# Side-chain replacements in a nanobody against a PemK/MazF family toxin

The target was a bacterial PemK/MazF family toxin from a type II toxin-antitoxin system.

Target sequence: MTTEPGQVYLVDLGLAAKIRPMVVVSRKDANAPRALAVCAPMTTASRGSRYEIPVGRPGFLREQSFVNLQGLQSIQYHELKRMIGRLPDKEMQEVRRGLEWVFGLAGAKA

Starting nanobody, numbered sequentially: QWQLVESGGGLVQAGGSLRLSCTASGFTSEIYDRGWYRQTAGNEREWVAAILDSGNTYYADSVKGRFTISRDNAKNTVYLQMNSLKPEDTAVYYCAALVEVDPTEYLLREYWGQGTPVTVSS

Predicted complex (target, then binder):
């Protein structure tokens, strides 16, 4: 299995059968050494911070939505239940800029 | 309490059609999507199709163009119209529902029906 950035999956996070949509933010790599993808959850809640990246209302979600970068998590491939959509490249550019800021990388503003 | 009741399974010849139904009742929270999975002996269940609350439909590649998922909200029922059936479609078909636990965080819980067997003879 090879994931691509911008893909949105329903993710089964384990006990209590809690499933939620998460967007893949890690690079595509057919030779990745482990069956893991780095993902961020989607939410309708925003606290007006730079952690919540607005993505509009994708057709596969019910409400105006955000990618919550503070919830960044490594997901095992077997936890990816199914793909439900993909975020457009424009929104993914903003997600990537947000990640640069979250990690304090070059080009991020204070 | 909650129920998911499948019906419409059975025996059909290759090239034939079946229509599966799944009626939901007793759920106190909103259903995000409903769909169908199938399972053959000794294998993991395979996702087949889903219909979101928005009306958007999704299909596995193996069934695209042959299967159609639809719903009747007045009856709280989803349907799987299965056309051009092949022997490899033989499986137990399960209705599944994803129900909202926390809509603010898009948290969902999955519920399963008991399954309805489908056999496609050659």
């Amino acid at each position: 299995m090879t994931t691509e950035p911008g893909q949105v999956y329903l993710v089964d996070l384990g006990l209590a059968a809690k499933i939620r949509p998460m967007v893949v933010v890690s690079r595509k790599d057919a030779n990745a050494p482990r069956a893991l993808a780095v993902c961020a959850p989607m939410t309708t809640a925003s606290r007006g911070s730079r952690y919540e990246i607005p993505v509009g209302r994708p057709g596969f979600l019910r409400e105006q939505s955000f990618v919550n970068l503070q919830g960044l998590q490594s997901i095992q491939y077997h936890e990816l239940k199914r793909m439900i959509g993909r975020l457009p490249d424009k929104e993914m550019q903003e997600v990537r800029r947000g990640l640069e800021w979250v990690f304090g990388l070059a080009g991020a503003k204070a | 309490q909650w129920q998911l009741v499948e019906s419409g399974g059975g025996l059909v010849q290759a090239g034939g059609s079946l229509r599966l139904s799944c009626t939901a009742s007793g759920f106190t929270s909103e259903i995000y999507d409903r769909g169908w999975y199938r399972q053959t002996a000794g294998n993991e269940r395979e996702w087949v199709a889903a219909i979101l609350d928005s009306g958007n439909t999704y299909y596995a590649d193996s069934v695209k163009g042959r299967f159609t998922i639809s719903r009747d909200n007045a009856k709280n029922t989803v349907y799987l119209q299965m056309n051009s059936l092949k022997p490899e479609d033989t499986a137990v078909y399960y209705c599944a529902a994803l129900v909202e636990v926390d809509p603010t965080e898009y948290l969902l819980r999955e519920y399963w029906g008991q399954g309805t067997p489908v056999t496609v003879s050659s």

The interfaces were predicted and the binding changes computed from them, with nothing measured.

## Candidate 1: Leu52Phe + Tyr58Phe

Leu52Phe + Tyr58Phe scored level with the starting design, which remained the reference, meaning the best design so far. In CDR2, Phe52 kept leucine's contact with target Phe60 and also reached Ile84. Phe58, lacking a hydroxyl, lost the hydrogen bond to that isoleucine's backbone and most of the packing. Binder Tyr37 also lost its bond to target Arg82. Gains and losses may have cancelled.

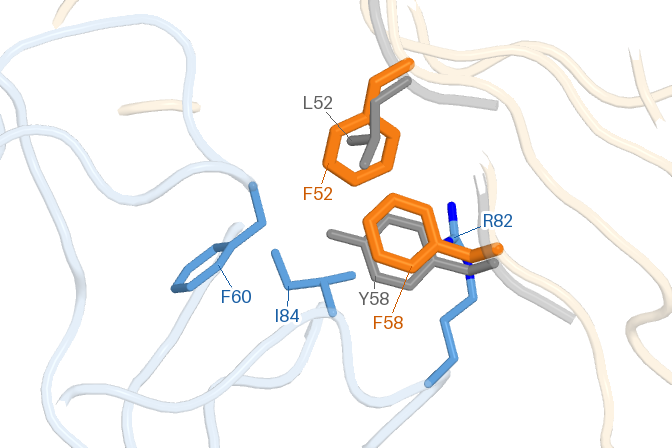
Leu52Phe + Tyr58Phe, with old side chains gray, new ones orange, and target Phe60, Arg82 and Ile84 blue. Throughout, dashed lines are the polar contacts of just the one model drawn; the description keeps to bonds found in a majority of the models.

## Candidate 2: Asp53Gly + Glu100Met

Asp53Gly + Glu100Met was predicted to bind worse than the reference. Asp53 in CDR2 and Glu100 in CDR3 had each formed a salt bridge with target Arg62. Glycine hardly reached it and methionine found no lasting partner, so the lost charge pairing was a likely cause.

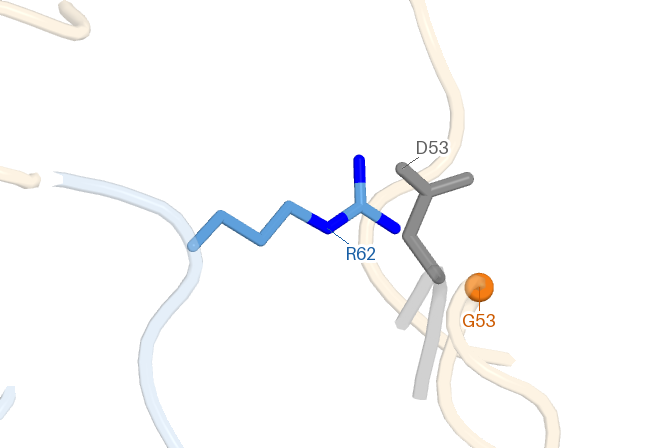
Asp53Gly beside target Arg62.

## Candidate 3: Tyr32Ile + Asp53Thr

Tyr32Ile + Asp53Thr underperformed in silico. In CDR1, Ile32 rested against target Arg62 but could not reproduce tyrosine's hydrogen bond to the Phe60 backbone. Thr53 gave up the Arg62 salt bridge, and binder Tyr37 and Tyr58 lost hydrogen bonds too. The new nonpolar contact apparently did not repay these polar losses.

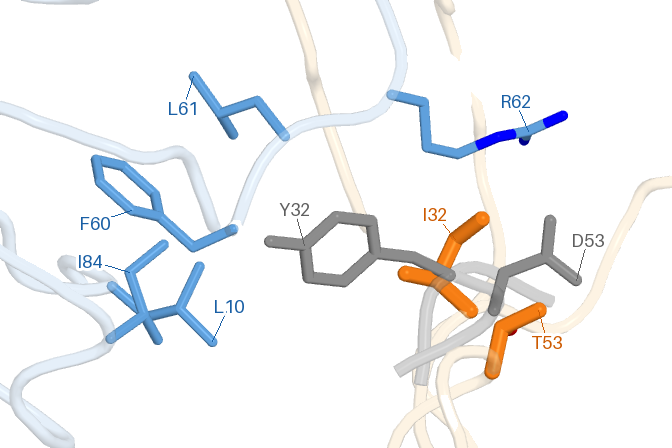
Tyr32Ile + Asp53Thr near target Phe60, Leu61 and Arg62.

## Candidate 4: Tyr32Arg + Pro103Lys

Tyr32Arg + Pro103Lys left predicted binding essentially unchanged and was not kept. Lys103 in CDR3 gained a salt bridge to target Glu63. That was perhaps offset around target Arg62, which lost its pairing with binder Glu100 and now faced the like charge of binder Arg32.

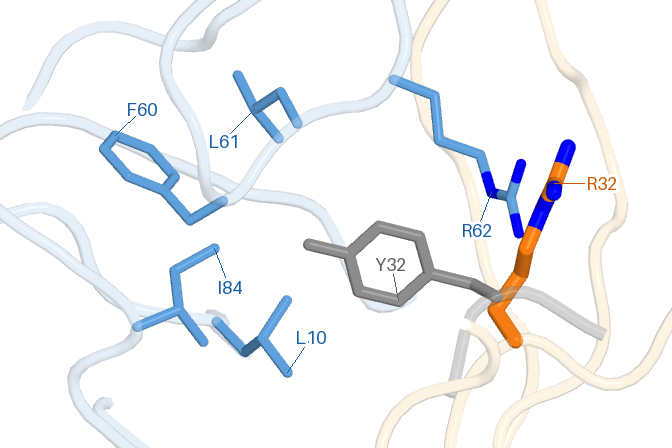
Tyr32Arg near target Phe60, Leu61 and Arg62.

## Candidate 5: Glu105Asp + Tyr106Arg + Leu107Val + Glu110Asp

Glu105Asp + Tyr106Arg + Leu107Val + Glu110Asp was far less likely to bind, by the model. In the reference CDR3, Glu105 and Leu107 engaged target Arg20, Glu110 paired with target Lys81, and Tyr106 lay among target Pro21, Met42, Thr43, Thr44 and Leu61. The altered nanobody could not be placed reliably, so no single replacement could be blamed.

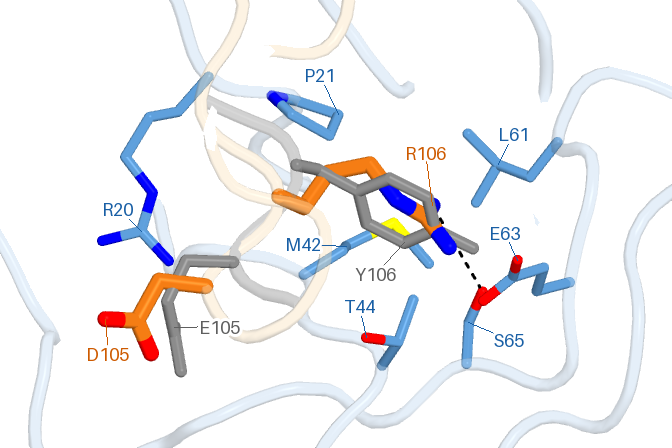
Glu105Asp + Tyr106Arg with target Arg20, Pro21, Met42 and Glu63.

## Candidate 6: Ala50Tyr + Asp53Gln + Glu100Met + Tyr106Met

Ala50Tyr + Asp53Gln + Glu100Met + Tyr106Met scored below the reference. Met106 preserved much of tyrosine's packing but not its hydrogen bonds to target Ser65 and the Glu63 backbone. Binder positions 53 and 100 lost their salt bridges to target Arg62. These losses probably outweighed the new contact between Tyr50 and target Arg82.

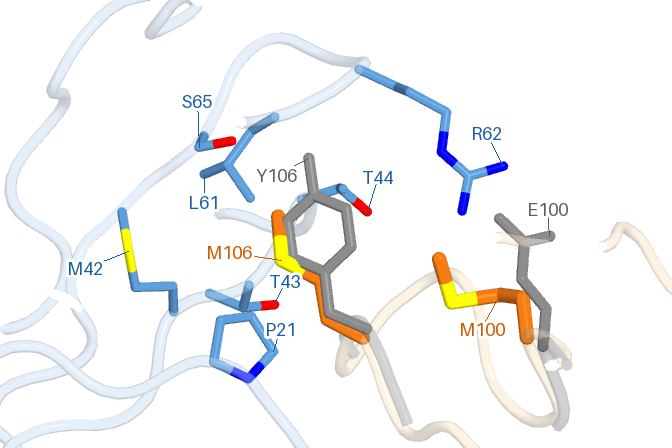
Glu100Met + Tyr106Met with target Pro21, Met42, Arg62 and Ser65.

## Candidate 7: Tyr58Asn + Arg109Asn

Tyr58Asn + Arg109Asn made no clear difference in silico, and the reference stood. Asn58 lost tyrosine's packing and hydrogen bond at target Ile84, while binder position 109 only grazed target Ala16 and Ala17 in either form. As in candidate 1, the Tyr58 hydroxyl looked dispensable.

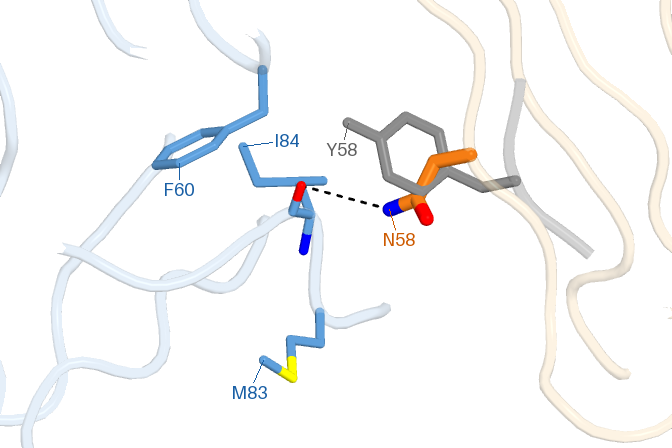
Tyr58Asn near target Phe60, Met83 and Ile84.

## Candidate 8: Leu52Val + Leu108Ile

Leu52Val + Leu108Ile was predicted to impair binding severely. The shorter Val52 no longer reached target Phe60, and binder Tyr37 lost its bond to target Arg82. Ile108 retained both the packing and the backbone hydrogen bond with target Ile19. Beta-branched side chains may have fitted these positions poorly, but the contacts did not explain so large a drop.

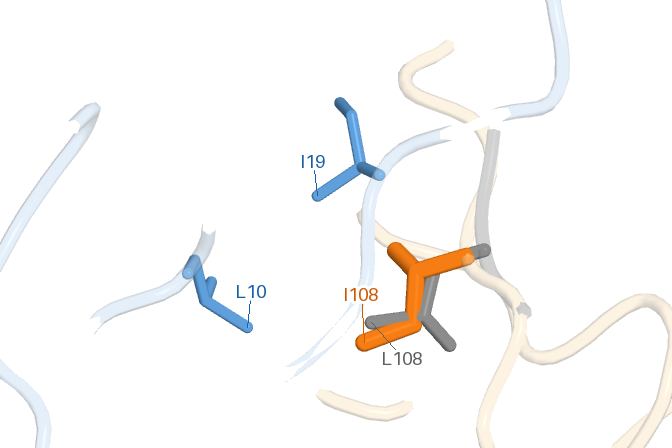
Leu108Ile beside target Leu10 and Ile19.

## Candidate 9: Pro103Thr + Thr104His + Leu107Glu + Arg109Met

Pro103Thr + Thr104His + Leu107Glu + Arg109Met was predicted to bind worse. Glu107 exchanged packing against target Arg20 for a salt bridge to Lys18, and the backbone of Thr103 and His104 added hydrogen bonds to target Thr44 and Ala45. Binder Tyr37 lost its bond to target Arg82, but that had also happened in neutral candidates, so the contacts left the decline unexplained.

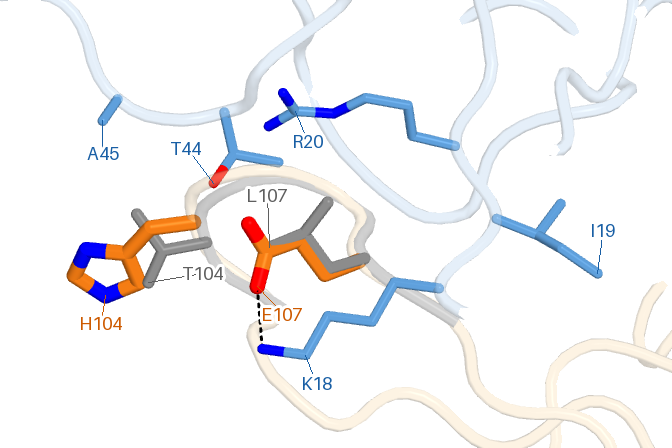
Thr104His + Leu107Glu with target Lys18, Arg20, Thr44 and Ala45.

## Candidate 10: Leu98His + Glu100Asp + Leu107Pro + Arg109His

Leu98His + Glu100Asp + Leu107Pro + Arg109His scored far below the reference, and no trustworthy binding geometry emerged. Leu98 had sat loosely near target Leu10 and Ile19, and Leu107 lay between residues whose backbones bonded to target Arg20 and Ile19. Proline might have distorted that stretch, although its effect was not isolated.

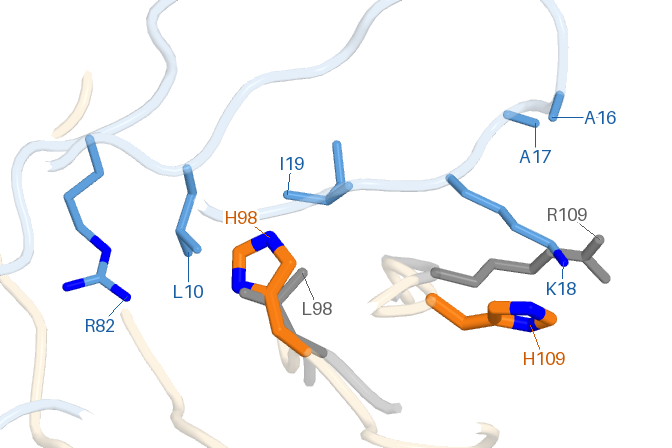
Leu98His + Arg109His with target Leu10, Ala16, Ala17 and Ile19.

## Candidate 11: Glu100Lys + Glu105Arg

Glu100Lys + Glu105Arg made the nanobody much less likely to bind, by the model. Lys100 put a positive charge beside target Arg62 where a salt bridge had been. Arg105 lost glutamate's salt bridge and backbone hydrogen bond to target Arg20, along with its bond to Thr43. Turning attraction into repulsion at these arginines was the likely cost.

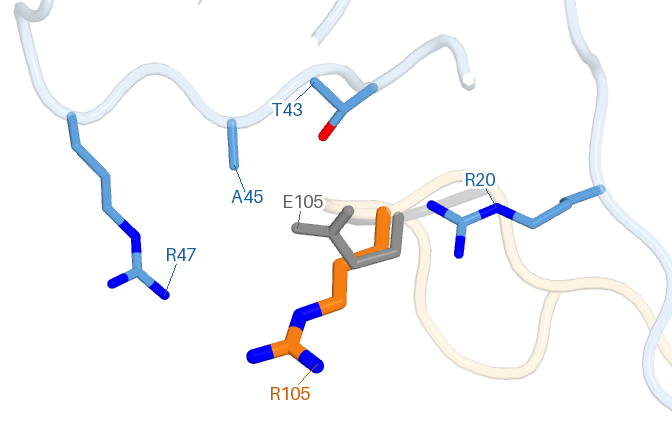
Glu105Arg near target Arg20, Thr43, Ala45 and Arg47.

## Candidate 12: Glu30Arg + Leu108Tyr

Glu30Arg + Leu108Tyr was predicted to improve binding and became the reference. Tyr108 kept leucine's packing and backbone bond with target Ile19, and its larger ring also covered Leu10. Arg30 in CDR1 gave up a salt bridge to target Arg62 and lay against it despite their like charges. Broader hydrophobic contact was the more obvious explanation, though neither replacement was tested alone.

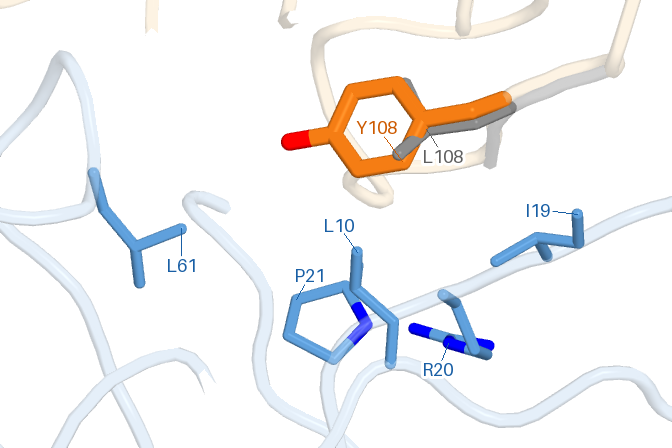
Leu108Tyr among target Leu10, Ile19 and Pro21.

## Candidate 13: Asp33Glu + Tyr106Arg

Asp33Glu + Tyr106Arg outperformed the new reference in silico, and both replacements were carried forward. Glu33 maintained the salt bridge to target Arg82. Arg106 kept most of tyrosine's packing and the hydrogen bond to target Ser65, while adding a salt bridge to Glu63. Binder Arg30 now paired with that glutamate too, although binder Glu100 let go of target Arg62.

Arginine's long stem and charged tip seemed to suit a partly nonpolar site with an acid at its edge. The same replacement had appeared in candidate 5, whose poor result therefore probably depended on the surrounding sequence.

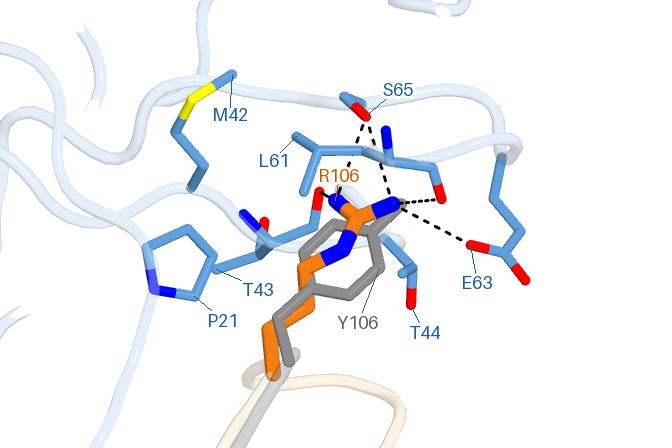
Tyr106Arg among target Pro21, Thr43, Leu61, Glu63 and Ser65.

## Candidate 14: Ser54Val + Tyr58Leu + Thr104Asp + Leu107Glu

Ser54Val + Tyr58Leu + Thr104Asp + Leu107Glu was predicted to bind better and took over as the reference. Where Leu107 had simply leaned on target Arg20, glutamate formed salt bridges with both Lys18 and Arg20. Val54 extended serine's contact with target Arg62 to Phe60 and Leu61. Asp104 added packing and a backbone bond at target Ala45, and Leu58 stayed against target Ile84 without a hydrogen bond.

Charge matching and packing may both have helped. Glu107 had also been in the weaker candidate 9, pairing there only with target Lys18, so it did not guarantee a gain.

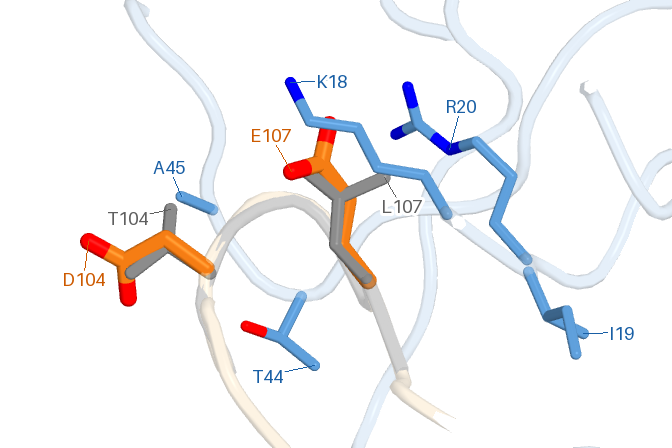
Thr104Asp + Leu107Glu with target Lys18, Arg20, Thr44 and Ala45.

## Candidate 15: Asp104Glu + Glu105Asp

Asp104Glu + Glu105Asp scored on a par with the reference and was set aside. Glu104 lost the backbone bond to target Ala45. The shorter Asp105 lost its salt bridge to target Arg20 but kept the backbone bond. Retaining negative charge, with binder Glu107 still paired to that arginine, may have cushioned the change.

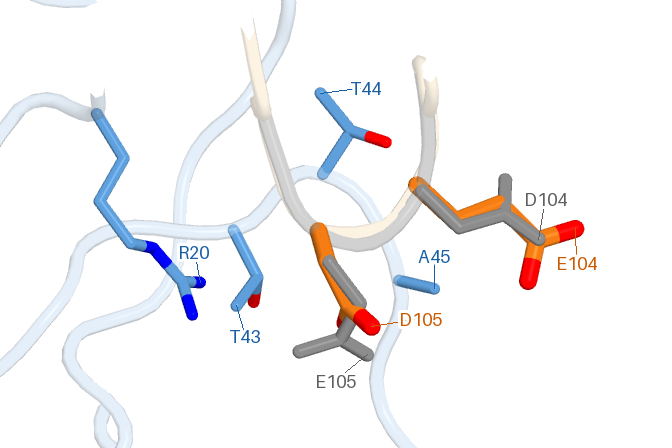
Asp104Glu + Glu105Asp near target Arg20, Thr44 and Ala45.

## Candidate 16: Leu58Ile + Glu110Asp

With Leu58Ile + Glu110Asp, predicted binding held steady and the reference was retained. Ile58 shifted its contact from target Ile84 to Arg82, while Asp110 preserved both the packing against target Ile19 and the salt bridge to Lys81. Both sites appeared to tolerate conservative replacements.

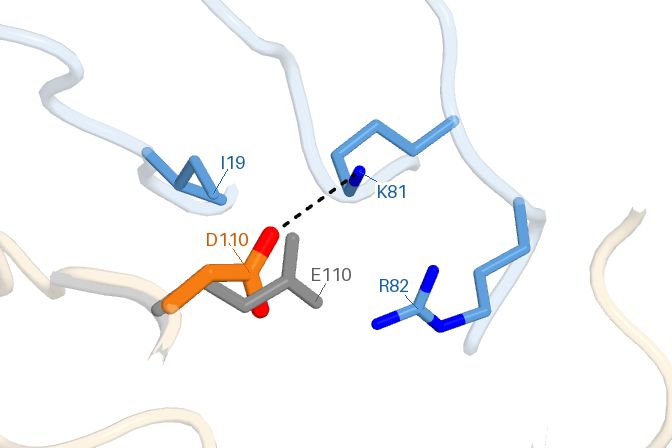
Glu110Asp beside target Ile19, Lys81 and Arg82.

## Candidate 17: Arg30Glu + Pro103Thr

Arg30Glu + Pro103Thr roughly matched the reference in silico and was not adopted. Target Glu63 lost its salt bridges to binder positions 30 and 106, while Thr103 made the same backbone bond to target Thr44 as proline. The apparent tolerance for restoring Glu30 hinted that Tyr108 had driven the gain in candidate 12.

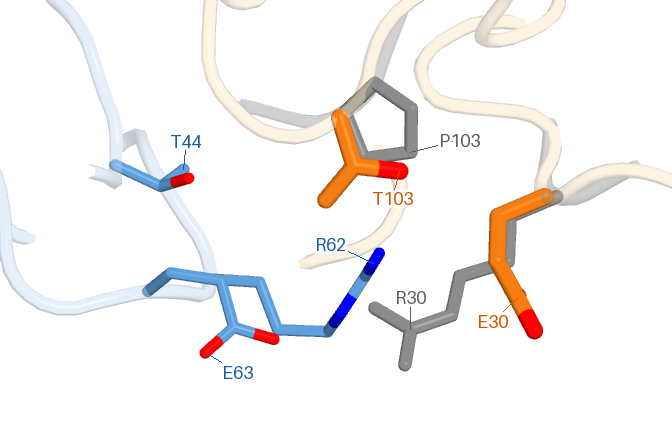
Arg30Glu + Pro103Thr with target Thr44, Arg62 and Glu63.

## Candidate 18: Glu105Leu + Arg106Glu

Glu105Leu + Arg106Glu was predicted to impair binding. Leu105 kept the backbone bond to target Arg20 but could not form the salt bridge. Glu106 still occupied its site, now with a negative charge close to target Glu63. Binder Arg30 and Glu107 also lost their bridges to target Glu63 and Arg20, respectively, which pointed to poorer charge matching.

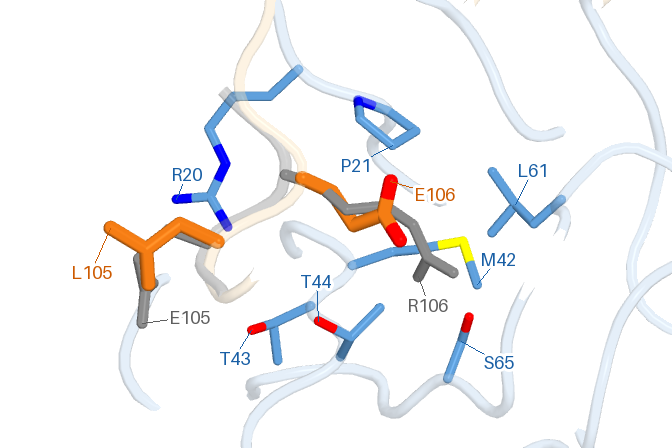
Glu105Leu + Arg106Glu with target Arg20, Pro21, Met42 and Thr44.

## The final design and the target's preferences

Candidate 14 was the best overall and was predicted to bind far better than the start, with a confidently modelled interface. It carried Glu30Arg + Asp33Glu + Ser54Val + Tyr58Leu + Thr104Asp + Tyr106Arg + Leu107Glu + Leu108Tyr.

Final sequence: QWQLVESGGGLVQAGGSLRLSCTASGFTSRIYERGWYRQTAGNEREWVAAILDVGNTLYADSVKGRFTISRDNAKNTVYLQMNSLKPEDTAVYYCAALVEVDPDEREYREYWGQGTPVTVSS

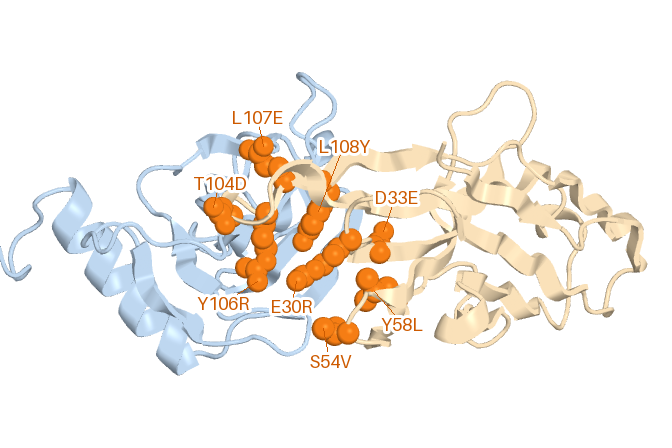
The final complex, with the target pale blue, the binder pale orange, and side chains that differ from the start as orange spheres.

The predictions favored an interface carried by CDR3 positions 103 to 110, with backbone hydrogen bonds to target Ile19, Arg20, Thr44 and Ala45. The preferred combination placed acids at binder 105 and 107 toward target Arg20 and Lys18, arginine at 106 toward target Glu63 and Ser65, and tyrosine at 108 over target Leu10, Ile19 and Pro21. Either acid served at 104, and at 110 opposite target Lys81.

Outside CDR3, the model favored acids at binder 33 and 53 for target Arg82 and Arg62, and nonpolar side chains at 52, 54 and 58 across target Phe60, Leu61 and Ile84. Binder positions 30, 58 and 103 appeared the most forgiving.

Although replacements always came in groups, the predictions argued against positive charges at binder 100 and 105, removing the acid at 53, an acid at 106 alongside a nonpolar 105, valine at 52 paired with isoleucine at 108, and proline within the backbone-bonded stretch of CDR3.